# Nanobody replacements against a Kribbella DUF3168 domain-containing protein

The target was a DUF3168 domain-containing protein from Kribbella.

Target sequence: MALSATRTAIAAALSAVDGVTGYVARPTVWGSGDAVVFLDRLEKVEGVITQATWRIVLLLSGDEGVAIDQLDTLFDPIIEATRSEIFIDSASPELIPSEGGPMTAIVFLARSE

Starting nanobody, numbered sequentially along its chain: EVQLVESGGGLVQAGGSLRLSCAASGRTDSIYYMGWFRQAPGKERTFVARIRWDDGSTYYADSVKGRFTISRDNAKNTVYLQMNSLKPEDTAIYYCAAVVRINDGRFQNYWGQGTQVTVSS

Predicted complex (target, then binder):
């Protein structure tokens, strides 16, 4: 099992997408287009296989309309860029606290095999 | 802090071949991926192929599998794209890209200026 190597590969793959910068650790300044890769959980599947679930938090602009426009542009490229490493199960909006108030993020939940 | 210079583009007939090259310079010791994207007129830039710098593993878009081959020369910090069985829909500006590991756990993508590939029917 190579969790650190997988997280690194996901972050690097995210950075191949125009407008996205991938991180393996939360940056000091988290701005629009920054995507941080977190391990969500480890679980046994059918008692034999350990499966890792990843939480990718992509910060978008604070304006909801602009954030949806960004997602329209970024969703398919992100799926394509990362599919060699993970299978993305869902994408959900969340508000992330920041010094200037909440910012819109998209949280992708994904599995690695 | 990484500079990329593409070469090898041009005009070719359908069914023909071209080989693109991209030389990287600057802070090249932290390159994680190198690869190729392309942009057809009026369309967004799309992924073509990439190679992981440390182990040479490759990944291709479905539209180019079996026709294009990405390879590298570590000594020259150069990536190549061999394009065979070219089709008119391969017409695009081809961009070299490098994904570099930066301090603080960040990965940054750098782009070349692009090289035009035109495939005539």
């Amino acid at each position: 099992m190579a969790l650190s190597a997988t997280r690194t590969a996901i972050a690097a793959a995210l950075s191949a997408v125009d407008g996205v910068t991938g991180y393996v650790a939360r940056p000091t300044v988290w701005g629009s287009g920054d995507a941080v890769v977190f391990l969500d959980r480890l679980e046994k599947v059918e008692g034999v296989i350990t499966q890792a679930t990843w939480r990718i938090v992509l910060l978008l602009s604070g304006d909801e309309g602009v954030a949806i426009d960004q997602l329209d542009t970024l969703f398919d490229p992100i799926i394509e860029a990362t599919r060699s490493e993970i299978f993305i199960d869902s994408a959900s909006p969340e508000l992330i606290p920041s010094e200037g108030g909440p910012m819109t993020a998209i949280v992708f939940l994904a599995r690695s095999e | 802090e990484v500079q990329l210079v593409e070469s090898g583009g041009g005009l070719v007939q359908a069914g023909g071949s071209l080989r693109l090259s991209c030389a990287a310079s600057g802070r090249t010791d932290s390159i994680y991926y190198m690869g190729w994207f392309r942009q057809a007129p009026g369309k967004e830039r799309t992924f073509v192929a990439r190679i992981r710098w440390d182990d040479g593993s490759t990944y291709y878009a479905d539209s180019v599998k079996g026709r294009f081959t990405i390879s590298r020369d570590n000594a020259k910090n150069t990536v190549y794209l061999q394009m065979n069985s070219l089709k008119p829909e391969d017409t695009a500006i081809y961009y070299c890209a490098a994904v570099v590991r930066i301090n603080d756990g960040r990965f940054q993508n750098y782009w070349g200026q692009g090289t035009q590939v035109t495939v005539s029917s």

All structures and binding outcomes here were estimated computationally and have not been measured.

## Trial 1: Phe32, Asn99 and Phe101

With phenylalanine in place of Tyr32 (CDR1), asparagine in place of Val99 and phenylalanine in place of Arg101 (both CDR3), the nanobody came out far behind in the prediction. No reliable binding pose emerged. Tyr32 and Val99 had covered a target helix from Thr8 to Ala16, whereas Arg101 only grazed the target. Polar asparagine may have suited that alanine-rich surface poorly, but the effects could not be separated. The starting design remained the parent sequence.

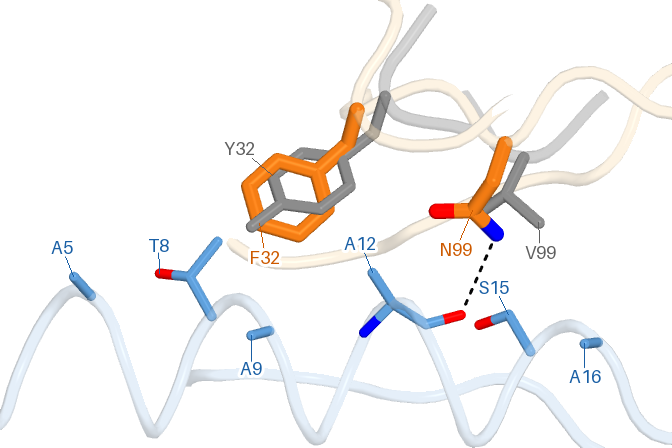
Phenylalanine in place of Tyr32 and asparagine in place of Val99 near target Thr8, Ala12 and Ala16, with old side chains gray, new ones orange and target residues blue. Dashes in these pictures mark polar contacts in a single prediction; the text follows the consensus of the predictions, so the two can differ.

## Trial 2: Lys106

Lysine in place of Arg106 in CDR3 made the modelled interaction much stronger and was carried forward. Both side chains lay against Thr21 and Tyr23 on a target strand, and the binder's Asn109 lost its hydrogen bond to the target's Ala16 backbone. These contacts did not explain the gain.

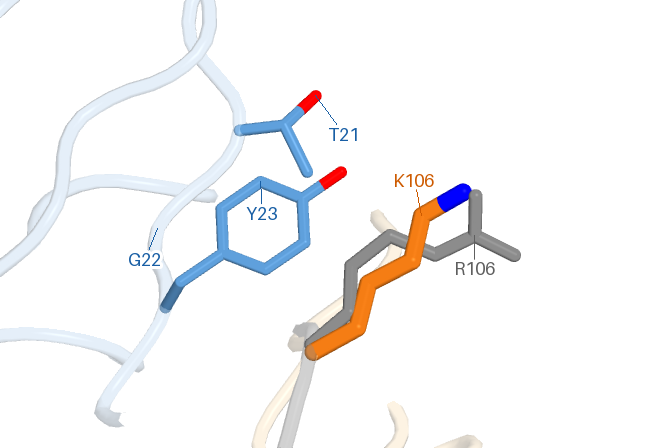
Lysine in place of Arg106, beside target Thr21, Gly22 and Tyr23.

## Trial 3: Val59, Ile105 and Leu109

Valine in place of Tyr59 (CDR2), with isoleucine in place of Gly105 and leucine in place of Asn109 (CDR3), came out ahead in the prediction and became the parent sequence. Ile105 kept glycine's backbone hydrogen bond to target Val24 and added packing against Tyr23, Val24, Ala25 and Pro27. Leu109 traded a hydrogen bond to the target's Ser15 backbone for contact with Ala16, while Val59 largely withdrew from target Ser84. Extra nonpolar contact plausibly helped, though no replacement could be credited individually.

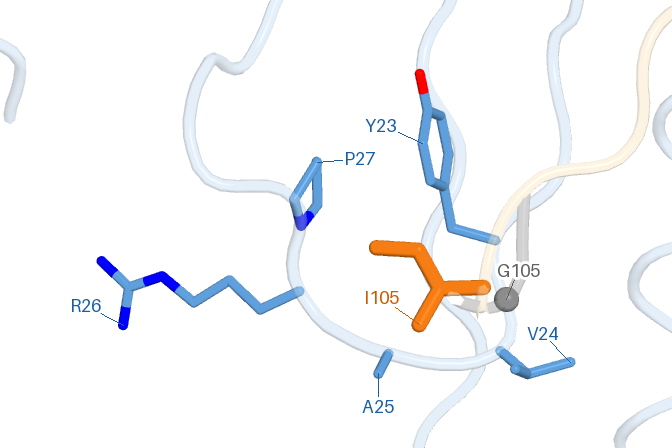
Isoleucine in place of Gly105, beside target Tyr23 through Pro27.

## Trial 4: Trp105

With tryptophan in place of Ile105, the modelled interaction got much weaker, and the parent sequence stood. The complex had no dependable pose. The large indole ring may not have fitted where the binder's backbone paired with target Val24.

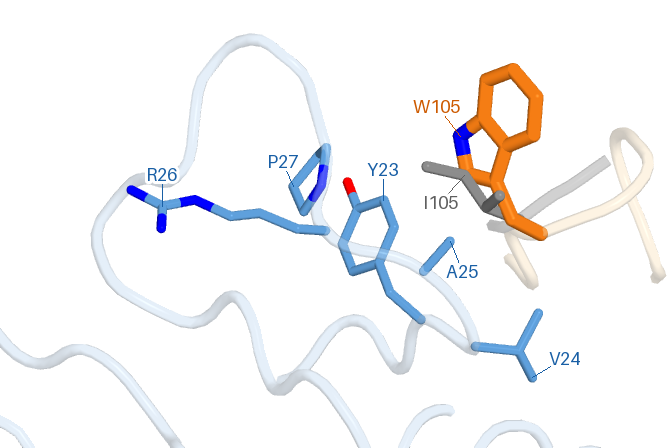
Tryptophan in place of Ile105, with target Tyr23 through Pro27.

## Trial 5: Val105

Valine in place of Ile105 came out about level in the prediction and did not displace the parent sequence. The shorter side chain no longer reached target Pro27, but still met Tyr23, Val24 and Ala25, and the backbone hydrogen bond survived. Reaching Pro27 therefore seemed dispensable.

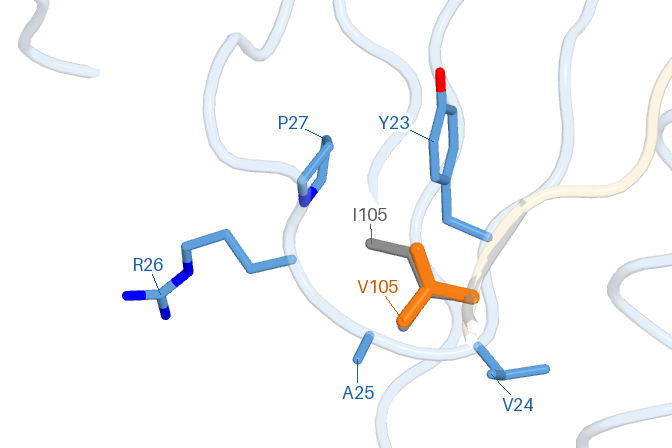
Valine in place of Ile105, next to target Tyr23 through Pro27.

## Trial 6: Trp109

Tryptophan in place of Leu109 fell far behind in the prediction and was dropped. Leucine had rested on Ala16 at the end of the target helix, whereas the variant could not be placed with confidence. There may have been too little room for so broad and rigid a side chain.

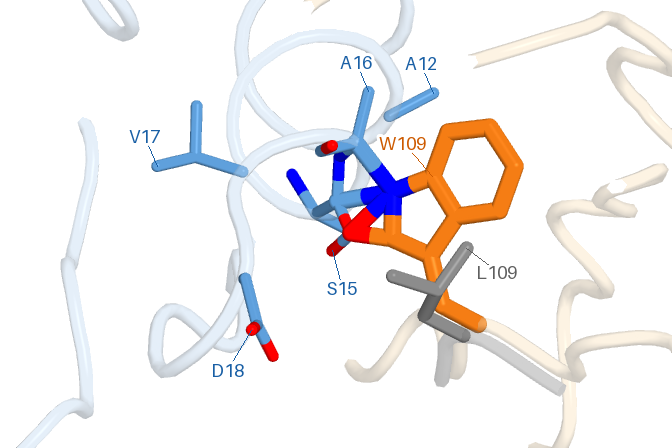
Tryptophan in place of Leu109, near target Ser15, Ala16 and Asp18.

## Trial 7: Phe33, Val105 and Ala109

The modelled interaction got stronger with phenylalanine in place of Tyr33 (CDR1), valine in place of Ile105 and alanine in place of Leu109, and all were carried forward. Phe33 kept tyrosine's contacts with target Ala12 and Ala13 and added Ala16, a surface suited to a nonpolar ring. Ala109 left Ala16 and only brushed target Ser15, while the binder's Phe37 regained Ala16 and its Val59 settled against target Ser84. Since Val105 alone had been neutral, the gain probably came from position 33, position 109 or both.

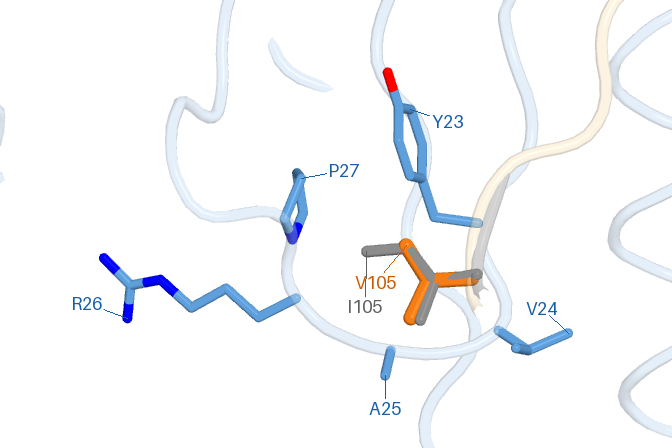
Valine in place of Ile105, alongside target Tyr23, Val24 and Ala25.

## Trial 8: Tyr59, Pro104 and Lys109

Tyrosine in place of Val59, proline in place of Asp104 (CDR3) and lysine in place of Ala109 left the design far behind in the prediction, and none was kept. Lys109 formed a salt bridge with target Asp18 and hydrogen bonds to the Ala16 and Val17 backbone. However, the binder's Phe33 lost Ala16, and its Phe107 lost a hydrogen bond to target Ser15. Contacts at binder positions 59 and 104 were unchanged. The new polar contacts evidently did not offset the combination's costs.

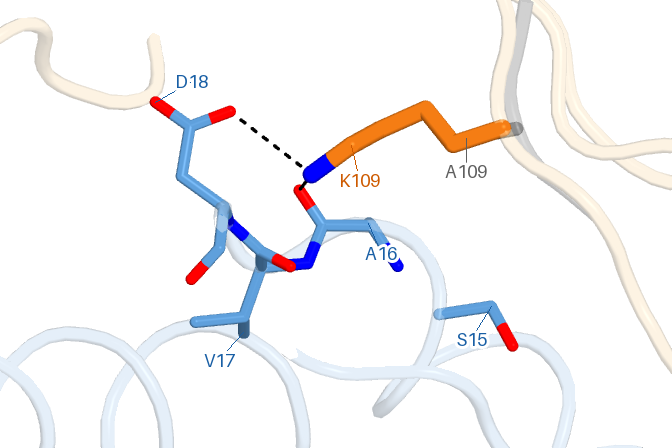
Lysine in place of Ala109, beside target Ser15 through Asp18.

## Trial 9: Ile33, Tyr59 and Pro104

Isoleucine in place of Phe33, tyrosine in place of Val59 and proline in place of Asp104 greatly weakened the modelled interaction, leaving the parent sequence unchanged. Ile33 held target Ala12 but lost Ala13 and Ala16, suggesting that a flat ring covered this helix better. The binder's Arg50 exchanged its hydrogen bond to target Ala81 for a salt bridge with Glu85, and the binder's Asp62 lost its salt bridge with target Arg83.

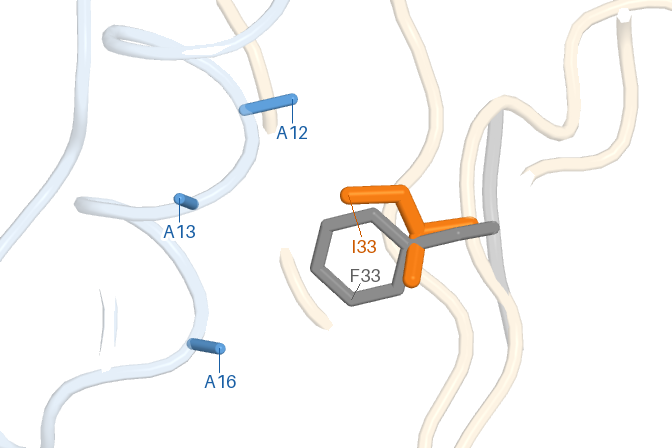
Isoleucine in place of Phe33, with target Ala12, Ala13 and Ala16.

## Trial 10: Tyr59, Pro104 and Ile106

Combining tyrosine in place of Val59, proline in place of Asp104 and isoleucine in place of Lys106 put the variant far behind in the prediction, and it was discarded. Ile106 touched target Tyr23 but not Thr21, and the binder's Val105 stopped packing against target Val24. Trials 8 to 10 shared Tyr59 and Pro104, so either could have been a common cause. Proline might have constrained CDR3 unfavorably, but it was never tested alone.

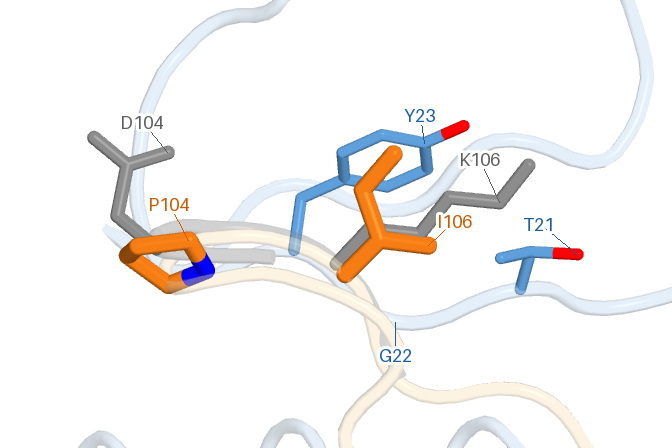
Isoleucine in place of Lys106 and proline in place of Asp104, near target Thr21, Gly22 and Tyr23.

## Trial 11: Arg32

Arginine in place of Tyr32 made the modelled interaction much weaker and was not retained. Tyrosine had lain across target Thr8, Ala9 and Ala12, whereas arginine only skimmed Thr8 and Ala12. A flexible, charged side chain was probably a poor cover for these small, uncharged residues.

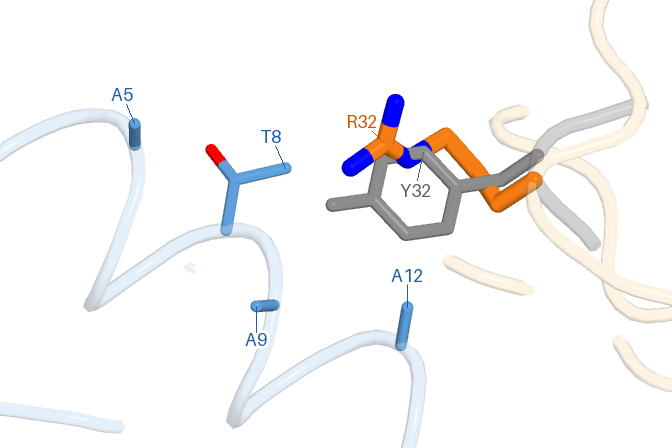
Arginine in place of Tyr32, near target Ala5, Thr8, Ala9 and Ala12.

## Trial 12: Ile50

With isoleucine in place of Arg50 in CDR2, the design came out behind in the prediction, so arginine stayed. It had hydrogen-bonded to the target's Ala81 backbone and to Ser84, while isoleucine made no lasting contact. The position appeared to need both reach and hydrogen-bond donors.

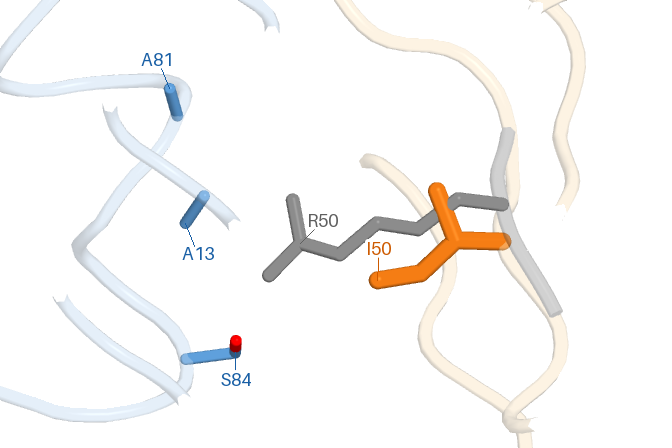
Isoleucine in place of Arg50, with target Ala13, Ala81 and Ser84.

## Trial 13: Asp33, Leu99 and Lys101

The modelled interaction weakened sharply with aspartate in place of Phe33, leucine in place of Val99 and lysine in place of Arg101, and the parent sequence stood. Asp33 gave up the ring's packing and sat near the like charge of target Glu85. Leu99 lost target Ser15, and Lys101 had no persistent contact. The binder's Arg50 and Asp62 also lost their polar links, despite new framework contacts with target Glu80. Aspartate was a plausible culprit, though its effect was not isolated.

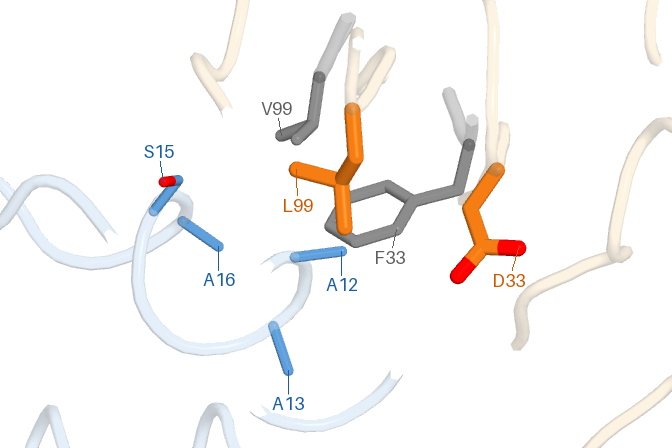
Leucine in place of Val99 and aspartate in place of Phe33, near target Ala12, Ala13, Ser15 and Ala16.

## Trial 14: Phe106

Phenylalanine in place of Lys106 came out far behind in the prediction and was set aside. The ring still met target Thr21 and Tyr23, but the binder's Val105 lost its packing on target Val24, as in trial 10. A slender, flexible side chain may have let CDR3 sit better. Charge alone could not explain the preference, since arginine had also trailed lysine.

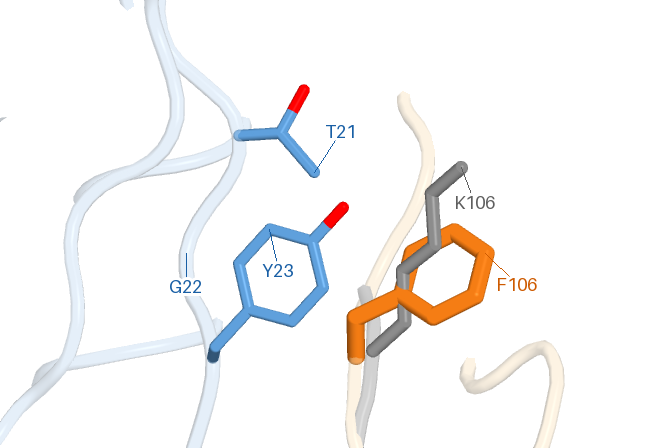
Phenylalanine in place of Lys106, beside target Thr21, Gly22 and Tyr23.

## Trial 15: Arg32, Tyr33 and Trp104

Arginine in place of Tyr32, tyrosine in place of Phe33 and tryptophan in place of Asp104 gave a much weaker modelled interaction and were not adopted. No trustworthy pose was found. Arg32 had been costly alone and could have accounted for much of this, leaving the other replacements' effects uncertain.

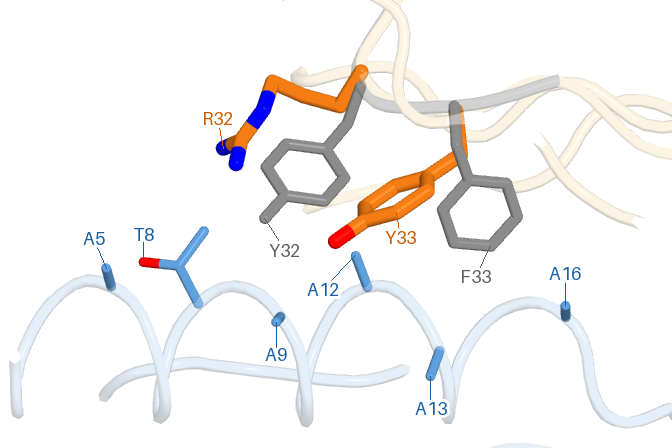
Arginine in place of Tyr32 and tyrosine in place of Phe33, laid onto the parent sequence's pose near target Thr8, Ala12 and Ala16.

## Trial 16: Tyr101, Thr105 and Ser109

With tyrosine in place of Arg101, threonine in place of Val105 and serine in place of Ala109, the variant finished far behind in the prediction and was dropped. Tyr101 gained contact with target Thr8, but Thr105, similar to valine in shape yet more polar, lost target Tyr23. Ser109 hydrogen-bonded to the target's Ser15 backbone, while the binder's Phe107 lost its bond to that residue. These losses may have outweighed the gains.

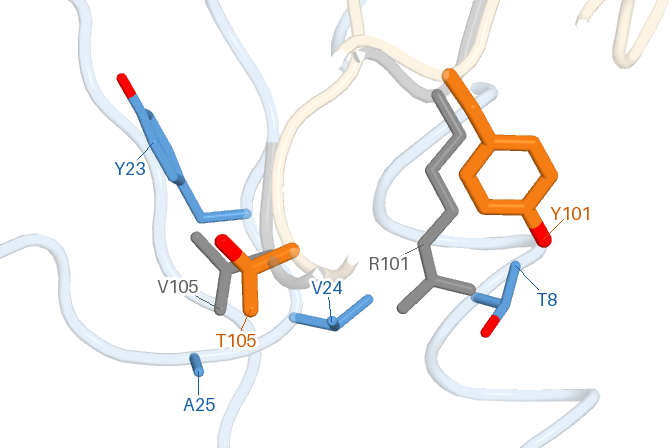
Threonine in place of Val105 and tyrosine in place of Arg101, with target Thr8, Tyr23, Val24 and Ala25.

## Trial 17: Arg32, Gly99 and Pro105

Arginine in place of Tyr32, glycine in place of Val99 and proline in place of Val105 made the modelled interaction far weaker, and the parent sequence stayed. The pose was unresolved. Besides the already unfavorable Arg32, glycine removed a side chain that had covered the target helix, and proline may have disrupted backbone pairing with target Val24.

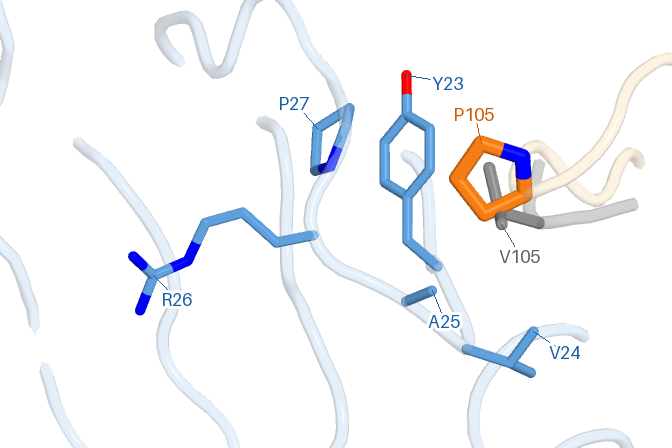
Proline in place of Val105, with target Tyr23 through Pro27.

## The resulting design

The best design came from trial 7 and stood far ahead of the start in the prediction, with a confidently modelled interface. It differed from the start at Phe33, Val59, Val105, Lys106 and Ala109.

Final sequence: EVQLVESGGGLVQAGGSLRLSCAASGRTDSIYFMGWFRQAPGKERTFVARIRWDDGSTVYADSVKGRFTISRDNAKNTVYLQMNSLKPEDTAIYYCAAVVRINDVKFQAYWGQGTQVTVSS

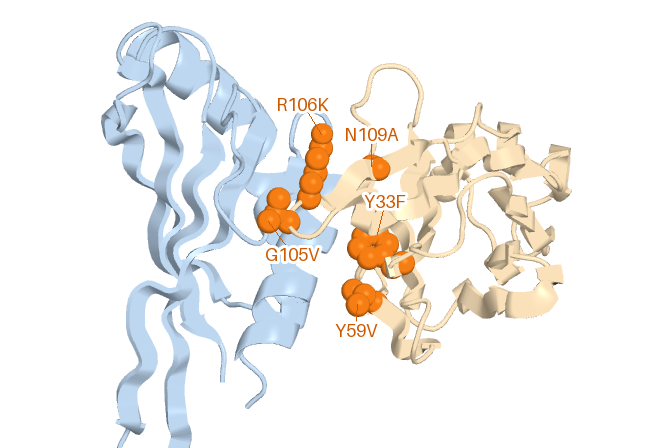
The whole final complex, with the target pale blue, the binder pale orange and side chains that differ from the start as orange spheres.

## What the predictions favored

The predictions favored nonpolar cover for the target helix from Thr8 to Ala16, supplied by the binder's Tyr32, Phe33, Phe37, Val99 and Phe107. Along the target's Thr21 to Ala25, they favored valine or isoleucine at binder position 105 and lysine at 106, with binder residues 105 and 107 pairing backbone to backbone with target Val24 and Gly22.

Polar contacts flanked this core. The binder's Arg50 was preferred over isoleucine for reaching target Ala81 and Ser84. Its Arg45 and Asp62 formed salt bridges with target Asp18 and Arg83, respectively, although neither was varied.

The clearest binder replacements to avoid were arginine at 32, tryptophan at 105 or 109, phenylalanine at 106 and isoleucine at 50. Aspartate at 33, polar side chains at 99 or 105, and Tyr59 with Pro104 were also disfavored, but were tested only alongside other replacements. At 109, alanine sufficed, and designs that added hydrogen bonds there were predicted to bind more weakly.